# Side-chain changes in an antibody Fv modelled against an acyl carrier protein

## Sequences and site

Target, an acyl carrier protein from Cellvibrionaceae: MNKDEIYSELKTVLINSFMIEEEDISPEADLYADLDFDSIDAIDLAAKIHSVTGKQLKPEQFKGVRTIGDAVNVIDELLRAG

Starting Fv: VH: QVQLVQSGAEVKKPGSSVKVSCKASGGSISDGAISWVRQAPGQGLEWMGWIIPFYGLVNYAQKFQGRVIITADESSNTAYMELNSLKSEDTAVYYCAKPIVDDGGSYYSSSLGALAIWGQGTMVTVSS VL: DIVLTQTPLSLPVSLGDQASISCRSSQSLLSRRREVLLHWYLQKPGQSPKLLIYKASDRYSGVPDRFSGSGSGTDFTLKISRVEAEDLGVYFCSQGLRPDQITFGAGTKLELK

This is the structural model for those sequences.
């Protein structure tokens, strides 16, 4: 699964599970500042990534995610590692 | 099903601290969240805070911010609540509790407030 | 802070009666996922609280179907279709809309006349 495919899947999750408008989704969008995530929304996203990929984010990987692009990069790393 | 067993009753002097333990069996303490709720004698329920041990995330009720410390130790399968600078109004039963595992959604935001599994409670009496 | 107001504070009943307990929230409890984050507990004397209803209307596992919850937005009701002796105790509503603010109502004592 390449990064474009990962981005497409993540976009679907953000729209369907987090009720984010498609227009607000871009690789540069900040989850907290732009998408109004709180800490629980971030945890919920991590749990959803685990459900979709079968791979659980380590806490340190999770803390480094600010933008949707960051999330794509972490998911790509998870899928390549396993 | 997970069960929560708490430490025994304590009698404390004003100005001291108490640390209540909450040991999980039949499941991991790190699975999901643990909340702490207290109940003064003859009174209602008061949420103190929660921890999500896997992510190291902790939230405290504003009333207890600066006085409460909630932790978890995976190796002993135990969560802890420490309340500092005790006053007589801290006399209460202290409960640990875990939220539902909701089959309609795996979202923490949907389930954290729905406390399904409760410890037996720990009476803490603060008197001079 | 989100305040939950329960009425009545005491509800005397006879066994077999229908009972109805109200919980009113100072703010809407509807989340952005369109879920109503209002929950109900029963606490019997000397026991820990027990979850009855979550998300306004979903019965928790093992809870008899004589318990039902309803409501949306700010006004919520717990109904017991036929009160049994084991249903006596104090009922609490609670909300968890925000992660740093879980709050409870003051309780409604269901007791025999």
């Amino acid at each position: 699964m390449n990064k474009d495919e990962i981005y497409s899947e993540l976009k679907t999750v953000l729209i369907n599970s987090f009720m984010i408008e498609e227009e607000d989704i871009s690789p540069e969008a900040d989850l907290y500042a732009d998408l109004d995530f709180d800490s629980i929304d971030a945890i919920d996203l991590a749990a959803k990534i685990h459900s979709v990929t079968g791979k659980q984010l380590k806490p340190e990987q999770f803390k480094g995610v600010r933008t949707i692009g960051d999330a794509v990069n972490v998911i790509d790393e998870l899928l390549r590692a396993g | 099903q997970v069960q929560l067993v708490q430490s025994g009753a304590e009698v404390k002097k004003p100005g001291s601290s108490v640390k209540v333990s909450c040991k999980a069996s039949g499941g991991s303490i790190s699975d999901g969240a643990i909340s702490w709720v207290r109940q003064a004698p003859g009174q209602g329920l008061e949420w103190m805070g929660w921890i999500i041990p896997f992510y190291g995330l902790v939230n405290y009720a504003q009333k207890f911010q600066g006085r409460v410390i909630i932790t978890a130790d995976e190796s002993s399968n135990t969560a802890y609540m420490e309340l500092n600078s005790l006053k007589s109004e801290d006399t209460a039963v202290y409960y640990c509790a875990k939220p539902i595992v909701d089959d309609g959604g795996s979202y923490y935001s949907s389930s954290l407030g729905a406390l399904a599994i409760w410890g037996q409670g720990t009476m803490v009496t603060v008197s001079s | 802070d989100i305040v939950l107001t329960q009425t009545p504070l005491s509800l005397p009943v006879s066994l077999g009666d229908q009972a109805s307990i109200s919980c009113r929230s100072s703010q809407s409890l509807l989340s952005r996922r369109r879920e109503v984050l209002l929950h109900w507990y029963l606490q019997k004397p000397g026991q820990s609280p027990k979850l009855l209803i979550y998300k306004a209307s979903d019965r928790y596992s093992g809870v008899p179907d004589r318990f039902s919850g309803s409501g949306s937005g700010t006004d919520f009701t717990l109904k017991i279709s036929r009160v049994e002796a084991e249903d006596l105790g104090v009922y609490f509503c609670s909300q968890g809309l925000r992660p740093d603010q879980i709050t409870f109502g003051a309780g409604t004592k269901l007791e025999l006349k």

The site centred on the target's helical residues Ile40, Asp41, Ile43 and Asp44, flanked by Ser17 to Met19, the Asp36 to Asp38 loop and Gln56 to Phe62. Initially, VH Trp50, VH Leu112 and VL Pro99 lay against Ile40, while VH Tyr55, Leu57 and Tyr108 covered Ile43. VL Arg32 and Arg33 formed salt bridges with Asp41 and Asp44, respectively.

All structures and binding effects were computed and would need confirmation by experiment. Numbering is sequential along each chain; binder residues are marked VH or VL, and the others belong to the target. Each step was compared with the parent sequence, the best design up to that point.

## CDR-H3 and CDR-H2 along the Ile40 helix

Step 1 introduced VH Tyr108His + Leu112Ala, and predicted binding moved downward. In the parent, VH Tyr108 had rested on Ile43 and made a backbone hydrogen bond to Asp44, while VH Leu112 had covered Ile40. The variant could not be placed reliably, perhaps because both replacements offered less nonpolar surface to these isoleucines.

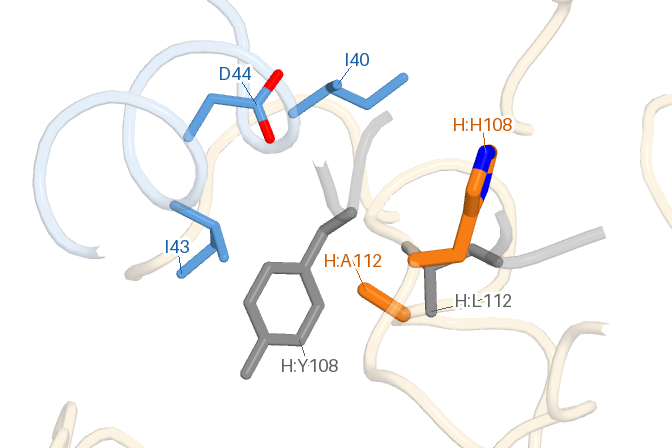
VH Tyr108His + Leu112Ala near Ile40, Ile43 and Asp44, with old side chains gray, new ones orange and target residues blue. In every panel, a dashed line is a polar contact in that particular model; the discussion ignores those that don't recur across predictions.

After VH Tyr55His + Ser106Glu in step 2, computed affinity was about the same. In CDR-H2, VH His55 kept Ile43 but gave up Ala46 and Phe62. VH Glu106 formed a salt bridge with Lys48, where serine had made no stable contact, and hydrogen bonds appeared elsewhere. Polar gains may have offset the lost packing, and the parent was retained.

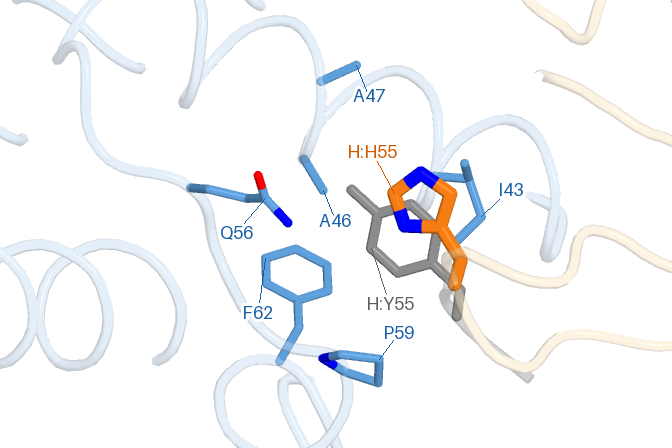
VH Tyr55His near Ile43, Ala46, Pro59 and Phe62.

Against the parent sequence, the VH Tyr107Asp + Leu112Ile variant of step 3 won on predicted affinity and was carried forward. VH Ile112 still covered Ile40. VH Asp107 lost the tyrosine's hydrogen bond to Ser17 and put a like charge beside Asp44, which would not itself explain a gain. The benefit may have arisen in CDR-L1: VL Arg32 reached the Asp36 backbone, and VL Arg33 traded its Ser17 hydrogen bond for packing on Phe18 and a salt bridge with Asp41.

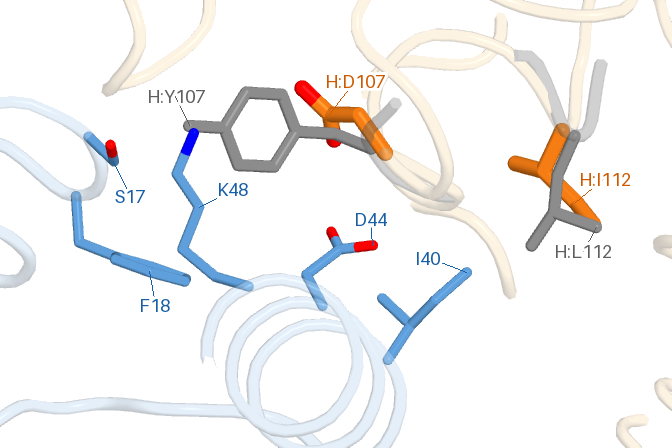
VH Tyr107Asp + Leu112Ile near Ser17, Phe18, Ile40 and Asp44.

Given VH Phe54Trp + Tyr55Phe + VL Pro99Leu in step 4, the Fv was predicted to bind worse. The three positions kept their respective partners, Gln56, Ile43 and Ile40, and VH Phe55 added Pro59. VH Leu57 left Ser39 and VL Arg33 no longer packed against Asp44, but other contacts formed, so the cause was unclear.

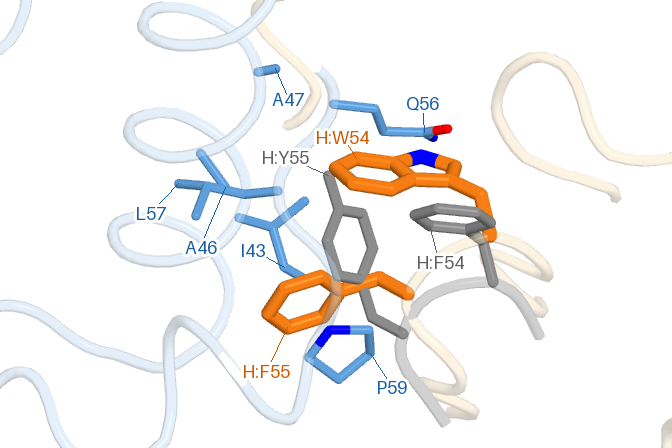
VH Tyr55Phe + Phe54Trp near Ile43, Gln56 and Pro59.

In step 5, VH Phe54Leu + Asp107Gln + Tyr108Phe sharply decreased modelled affinity. No dependable pose remained to show what became of the contacts of VH Phe54 with Gln56, or of VH Tyr108 with Ile40, Ile43 and Asp44. The loss could not be assigned to one change.

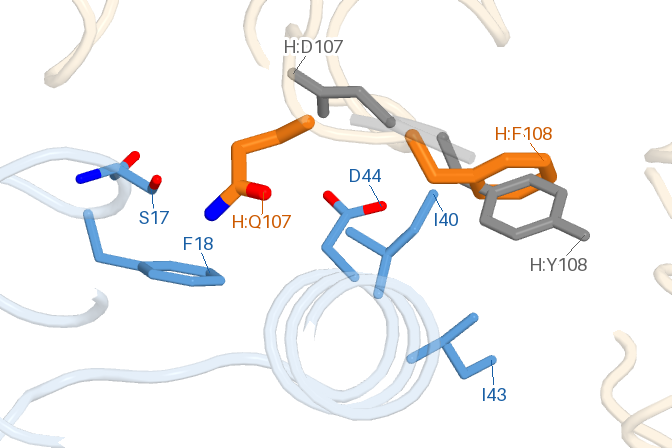
VH Tyr108Phe + Asp107Gln, overlaid on the parent's pose, near Ile40, Ile43 and Asp44.

## The Gln56 edge and the Asp44 face

For step 6, VH Phe54Arg + Ser106Ile + Tyr108Asn, the direction of predicted binding was downward. VH Arg54 left Gln56 and only grazed His50, and neither CDR-H3 replacement held a stable contact. The pose shifted, separating VH Trp50 from Ile40. Exchanging two aromatic rings for polar groups probably weakened the packing that positioned the Fv.

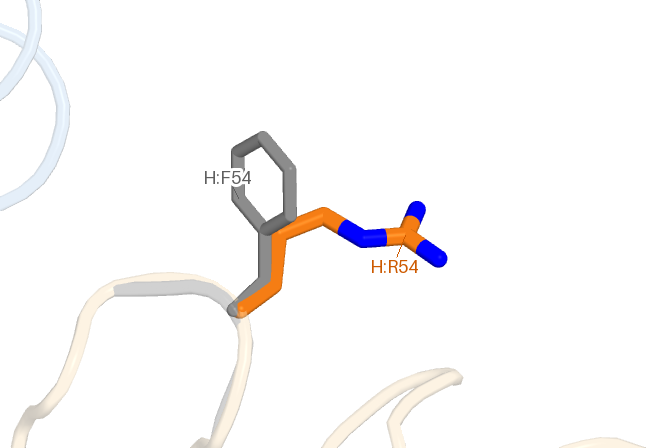
VH Phe54Arg, with the parent overlaid on the new pose and no target residue near enough to draw.

After VH Phe54Met + Ser109Trp in step 7, computed affinity was lower. VH Ser109 had hydrogen-bonded to Asp44 through both backbone and side chain. Tryptophan kept the backbone bond and reached Asp38 and Ile40, but the pose moved and VH Met54 scarcely met Gln56. The added contacts apparently did not compensate.

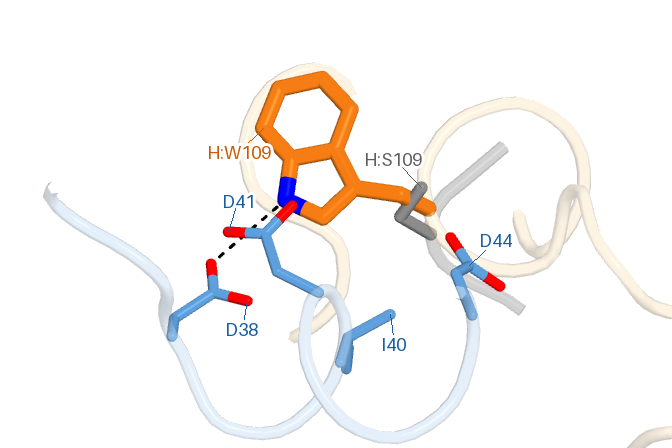
VH Ser109Trp near Asp38, Ile40 and Asp44.

In step 8, VH Phe54Met + Ser109His lost to the parent on predicted affinity. VH His109 lay against Ile43 with neither bond to Asp44, and VH Met54 drifted toward His50 as the pose shifted. A small hydroxyl may suit the Asp44 carboxylate better than either ring, although both variants also carried the methionine.

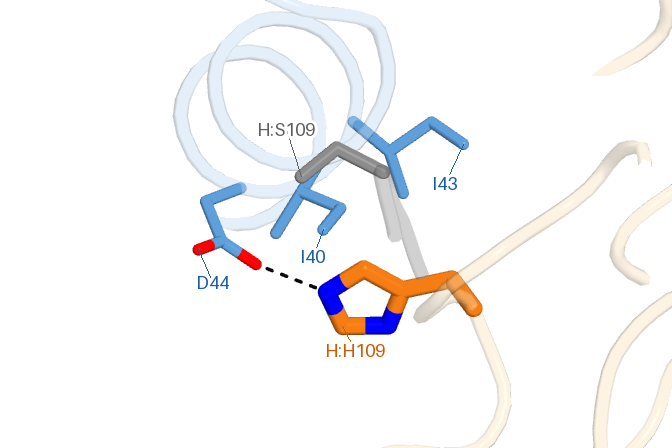
VH Ser109His near Ile40, Ile43 and Asp44, with the parent overlaid on the new pose.

With VH Phe54Met + Ile112Phe in step 9, the Fv was predicted to bind worse. VH Phe112 moved from Ile40 to Ile43, and VH Met54 only brushed His50 and Gln56 in another displaced pose. Extra bulk at VH 112 and loss of the flat ring at VH 54 were both plausible causes.

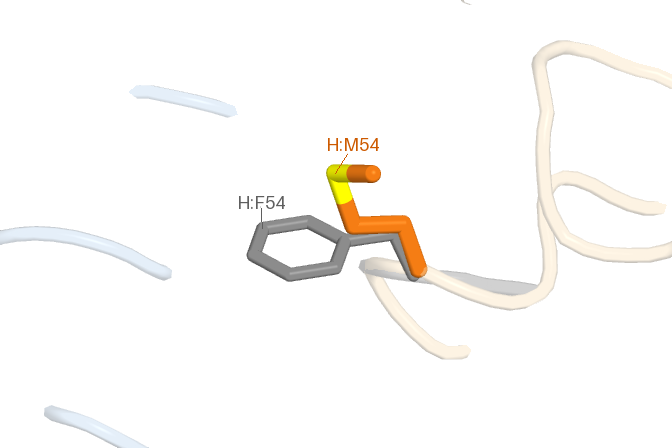
VH Phe54Met, with the parent overlaid on the new pose and no target residue within drawing range.

## CDR-L1, the acidic patch and the VH loops

In step 10, VH Ala33Leu + VL Arg32Lys increased predicted affinity, and the variant became the parent. VL Lys32 preserved the Asp41 salt bridge and the hydrogen bond to the Asp36 backbone. VH 33, in CDR-H1, had no stable target contact before or after. Yet VH Ile52 gained Ile43, VH Phe54 gained Pro59 and VH Tyr55 gained Phe62, suggesting an indirect improvement in the seating of CDR-H2.

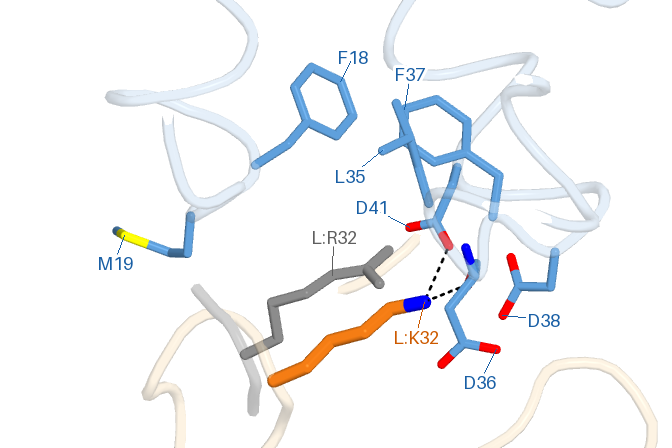
VL Arg32Lys near Asp36, Asp38 and Asp41.

Step 11 combined VH Asp107Lys + VL Lys32His, and modelled binding moved steeply downward. VL His32, shorter and mostly uncharged, lost both Asp36 and Asp41 and merely skimmed Met19. VH Lys107 hardly contacted Asp44, so reversing the charge there brought no replacement salt bridge.

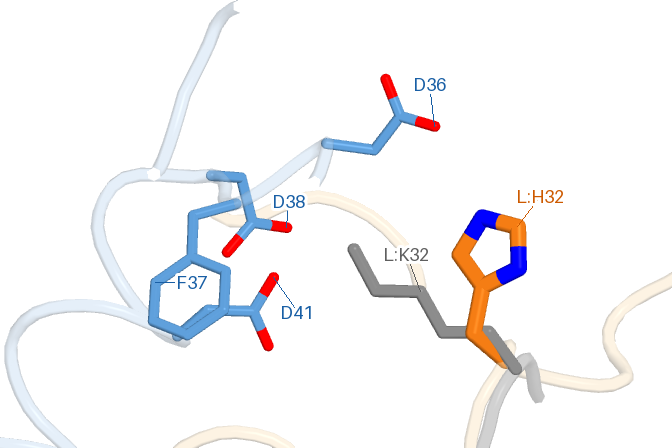
VL Lys32His near Asp36, Asp38 and Asp41.

After VH Asp107Glu + VL Arg34His in step 12, expected affinity was lower. VH Glu107 kept the negative charge but made little of the aspartate's contact with Asp44, while VL His34 gained Met19. VH Tyr55 exchanged Phe62 for Ala46, and VL Pro99 left Asp38. Side-chain length at VH 107 may have mattered, as may the positive charge removed near an acidic target.

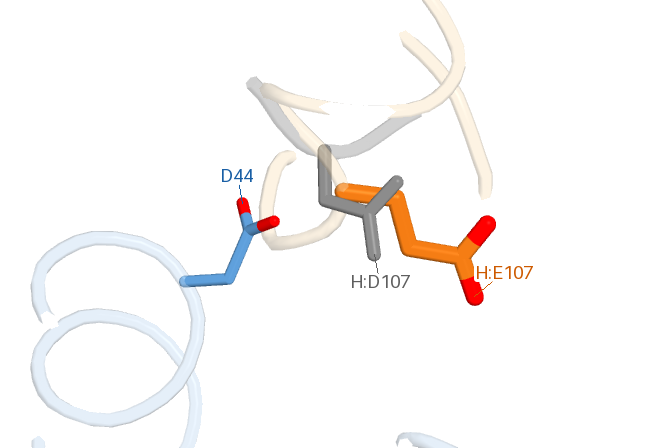
VH Asp107Glu beside Asp44.

Against the parent, the VH Trp50Phe + Phe54Ile + VL Lys32Ala variant of step 13 lost on computed affinity. VH Phe50 still covered Ile40, but VH Ile54 loosened from Gln56 and Pro59, and VL Ala32 could not bond to Asp36 or Asp41. VH Tyr55 also left Pro59 and Phe62, so both flanks of the interface appeared weakened.

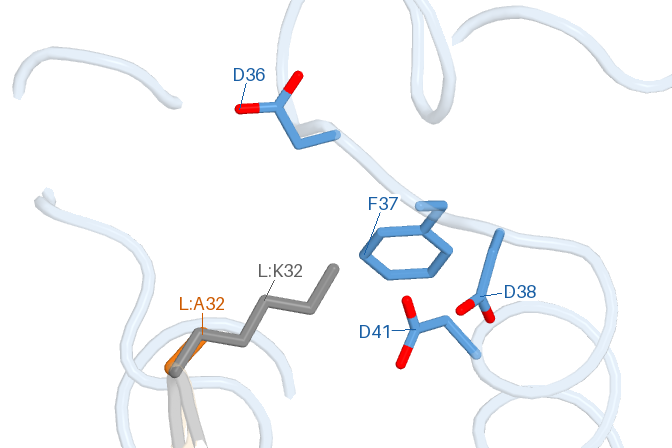
VL Lys32Ala near Asp36, Asp38 and Asp41.

## Ile43, Pro59, Phe62 and the surrounding contacts

Given VH Leu33Asn + Tyr55Arg + Ile112Thr in step 14, the Fv was expected to bind far worse. VH Tyr55 had covered Ile43, Pro59 and Phe62, and VH Ile112 had covered Ile40. No trustworthy pose emerged, so a mismatch between polar replacements and this nonpolar surface remained an inference.

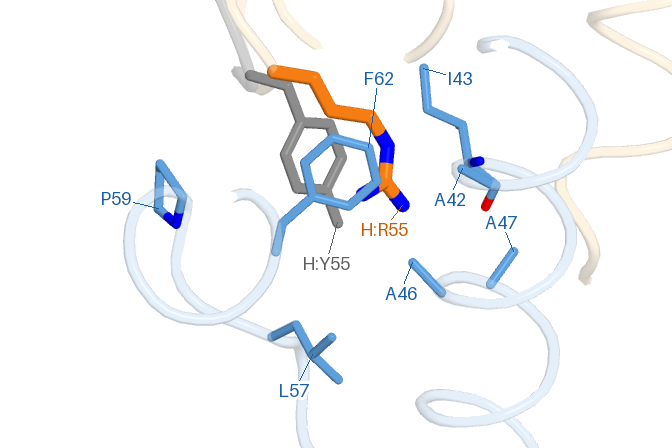
VH Tyr55Arg, overlaid on the parent's pose, near Ile43, Pro59 and Phe62.

In step 15, VH Ile52Val + Leu57Val + Leu115Phe increased modelled affinity, and all three changes were kept. Both valines retained Ile43, and VH Val57 added Phe62. VH Tyr55 moved from Ile43 to Ala46 and hydrogen-bonded to the backbone of the target's Leu57. Smaller neighbours may have let it settle there, although an indirect effect of VH Phe115, which had no stable target contact, could not be excluded.

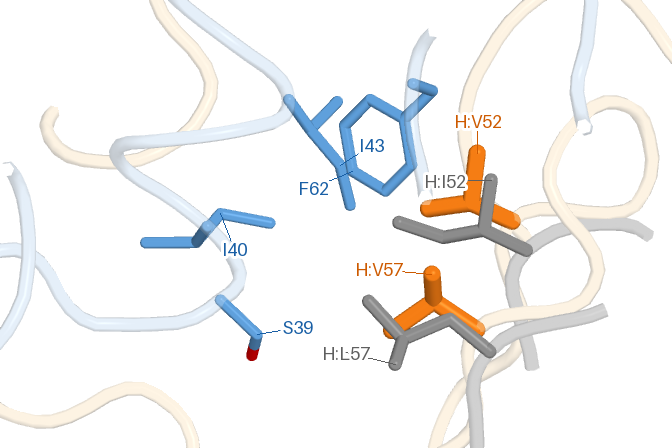
VH Leu57Val + Ile52Val near Ile40, Ile43 and Phe62.

For step 16, VH Phe54Met + VL Lys32Ala + Arg34Pro, predicted binding went downward. VH Met54 kept Gln56 but lost Pro59. Neither VL replacement held a target contact, and VL Arg33 traded Phe18 for the Ser17 backbone. Losing the bonds to Asp36 and Asp41 probably contributed.

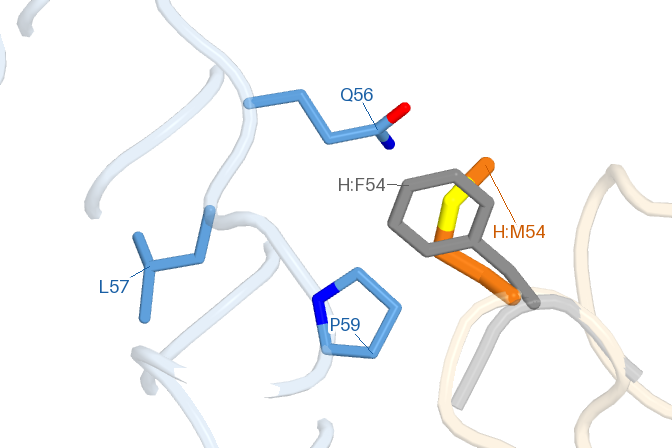
VH Phe54Met near Gln56 and Pro59.

After VH Asp107Gly + Tyr108Arg in step 17, computed affinity was lower. VH Gly107 made no lasting contact. VH Arg108 abandoned Ile40 and Ile43 and only brushed Asp44, suggesting that an opposite charge was a poor substitute for the tyrosine's packing and backbone hydrogen bond.

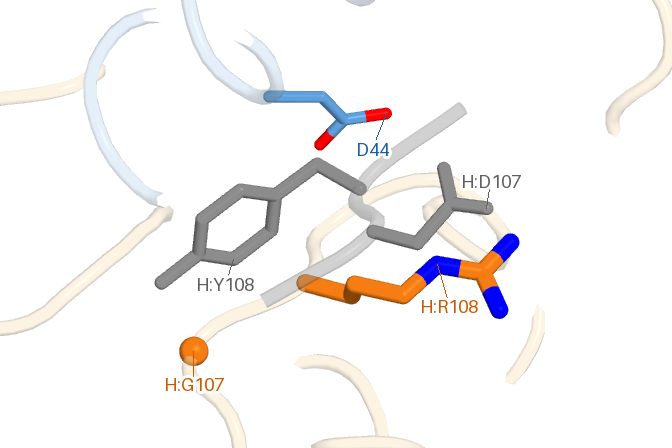
VH Tyr108Arg + Asp107Gly near Asp44, with the parent overlaid on the new pose.

## The complex and its preferences

The best design came from step 15 and combined VH Ala33Leu + Ile52Val + Leu57Val + Tyr107Asp + Leu112Ile + Leu115Phe + VL Arg32Lys. It was predicted to bind far better than the starting Fv, with a confidently modelled interface.

Final Fv: VH: QVQLVQSGAEVKKPGSSVKVSCKASGGSISDGLISWVRQAPGQGLEWMGWIVPFYGVVNYAQKFQGRVIITADESSNTAYMELNSLKSEDTAVYYCAKPIVDDGGSDYSSSIGAFAIWGQGTMVTVSS VL: DIVLTQTPLSLPVSLGDQASISCRSSQSLLSKRREVLLHWYLQKPGQSPKLLIYKASDRYSGVPDRFSGSGSGTDFTLKISRVEAEDLGVYFCSQGLRPDQITFGAGTKLELK

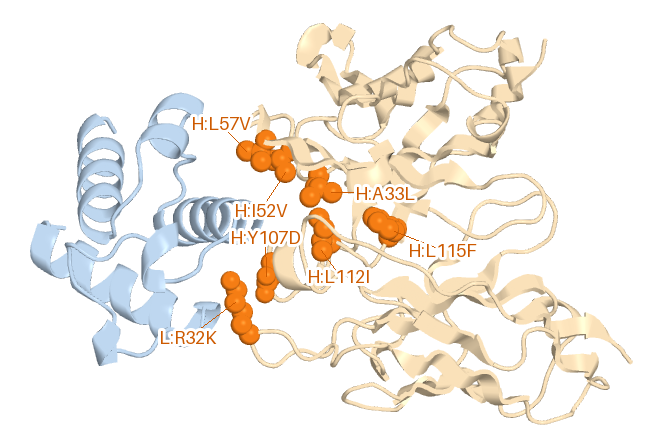
The final complex, with the target pale blue, the binder pale orange and side chains that differ from the start as orange spheres.

Because changes always came in groups, preferences at single positions remained inferences. The predictions favored nonpolar cover for Ile40 and Ile43, supplied by aromatic VH Trp50 and Tyr108, compact VH Val52 and Val57, and VL Pro99. Toward Gln56, Pro59 and Phe62, they favored the rings of VH Phe54 and Tyr55. The acidic patch suited long cations at VL 32 and 33 and a small hydrogen-bonding serine at VH 109. Aspartate at VH 107 and isoleucine at VH 112 were favored as a pair, despite the like charge beside Asp44.

The predictions disfavored variants that replaced VH Phe54 or Tyr108, enlarged VH Ser109 or removed the charge at VL 32. They also gave no support to placing a cation at VH 107 or 108 simply because Asp44 was nearby.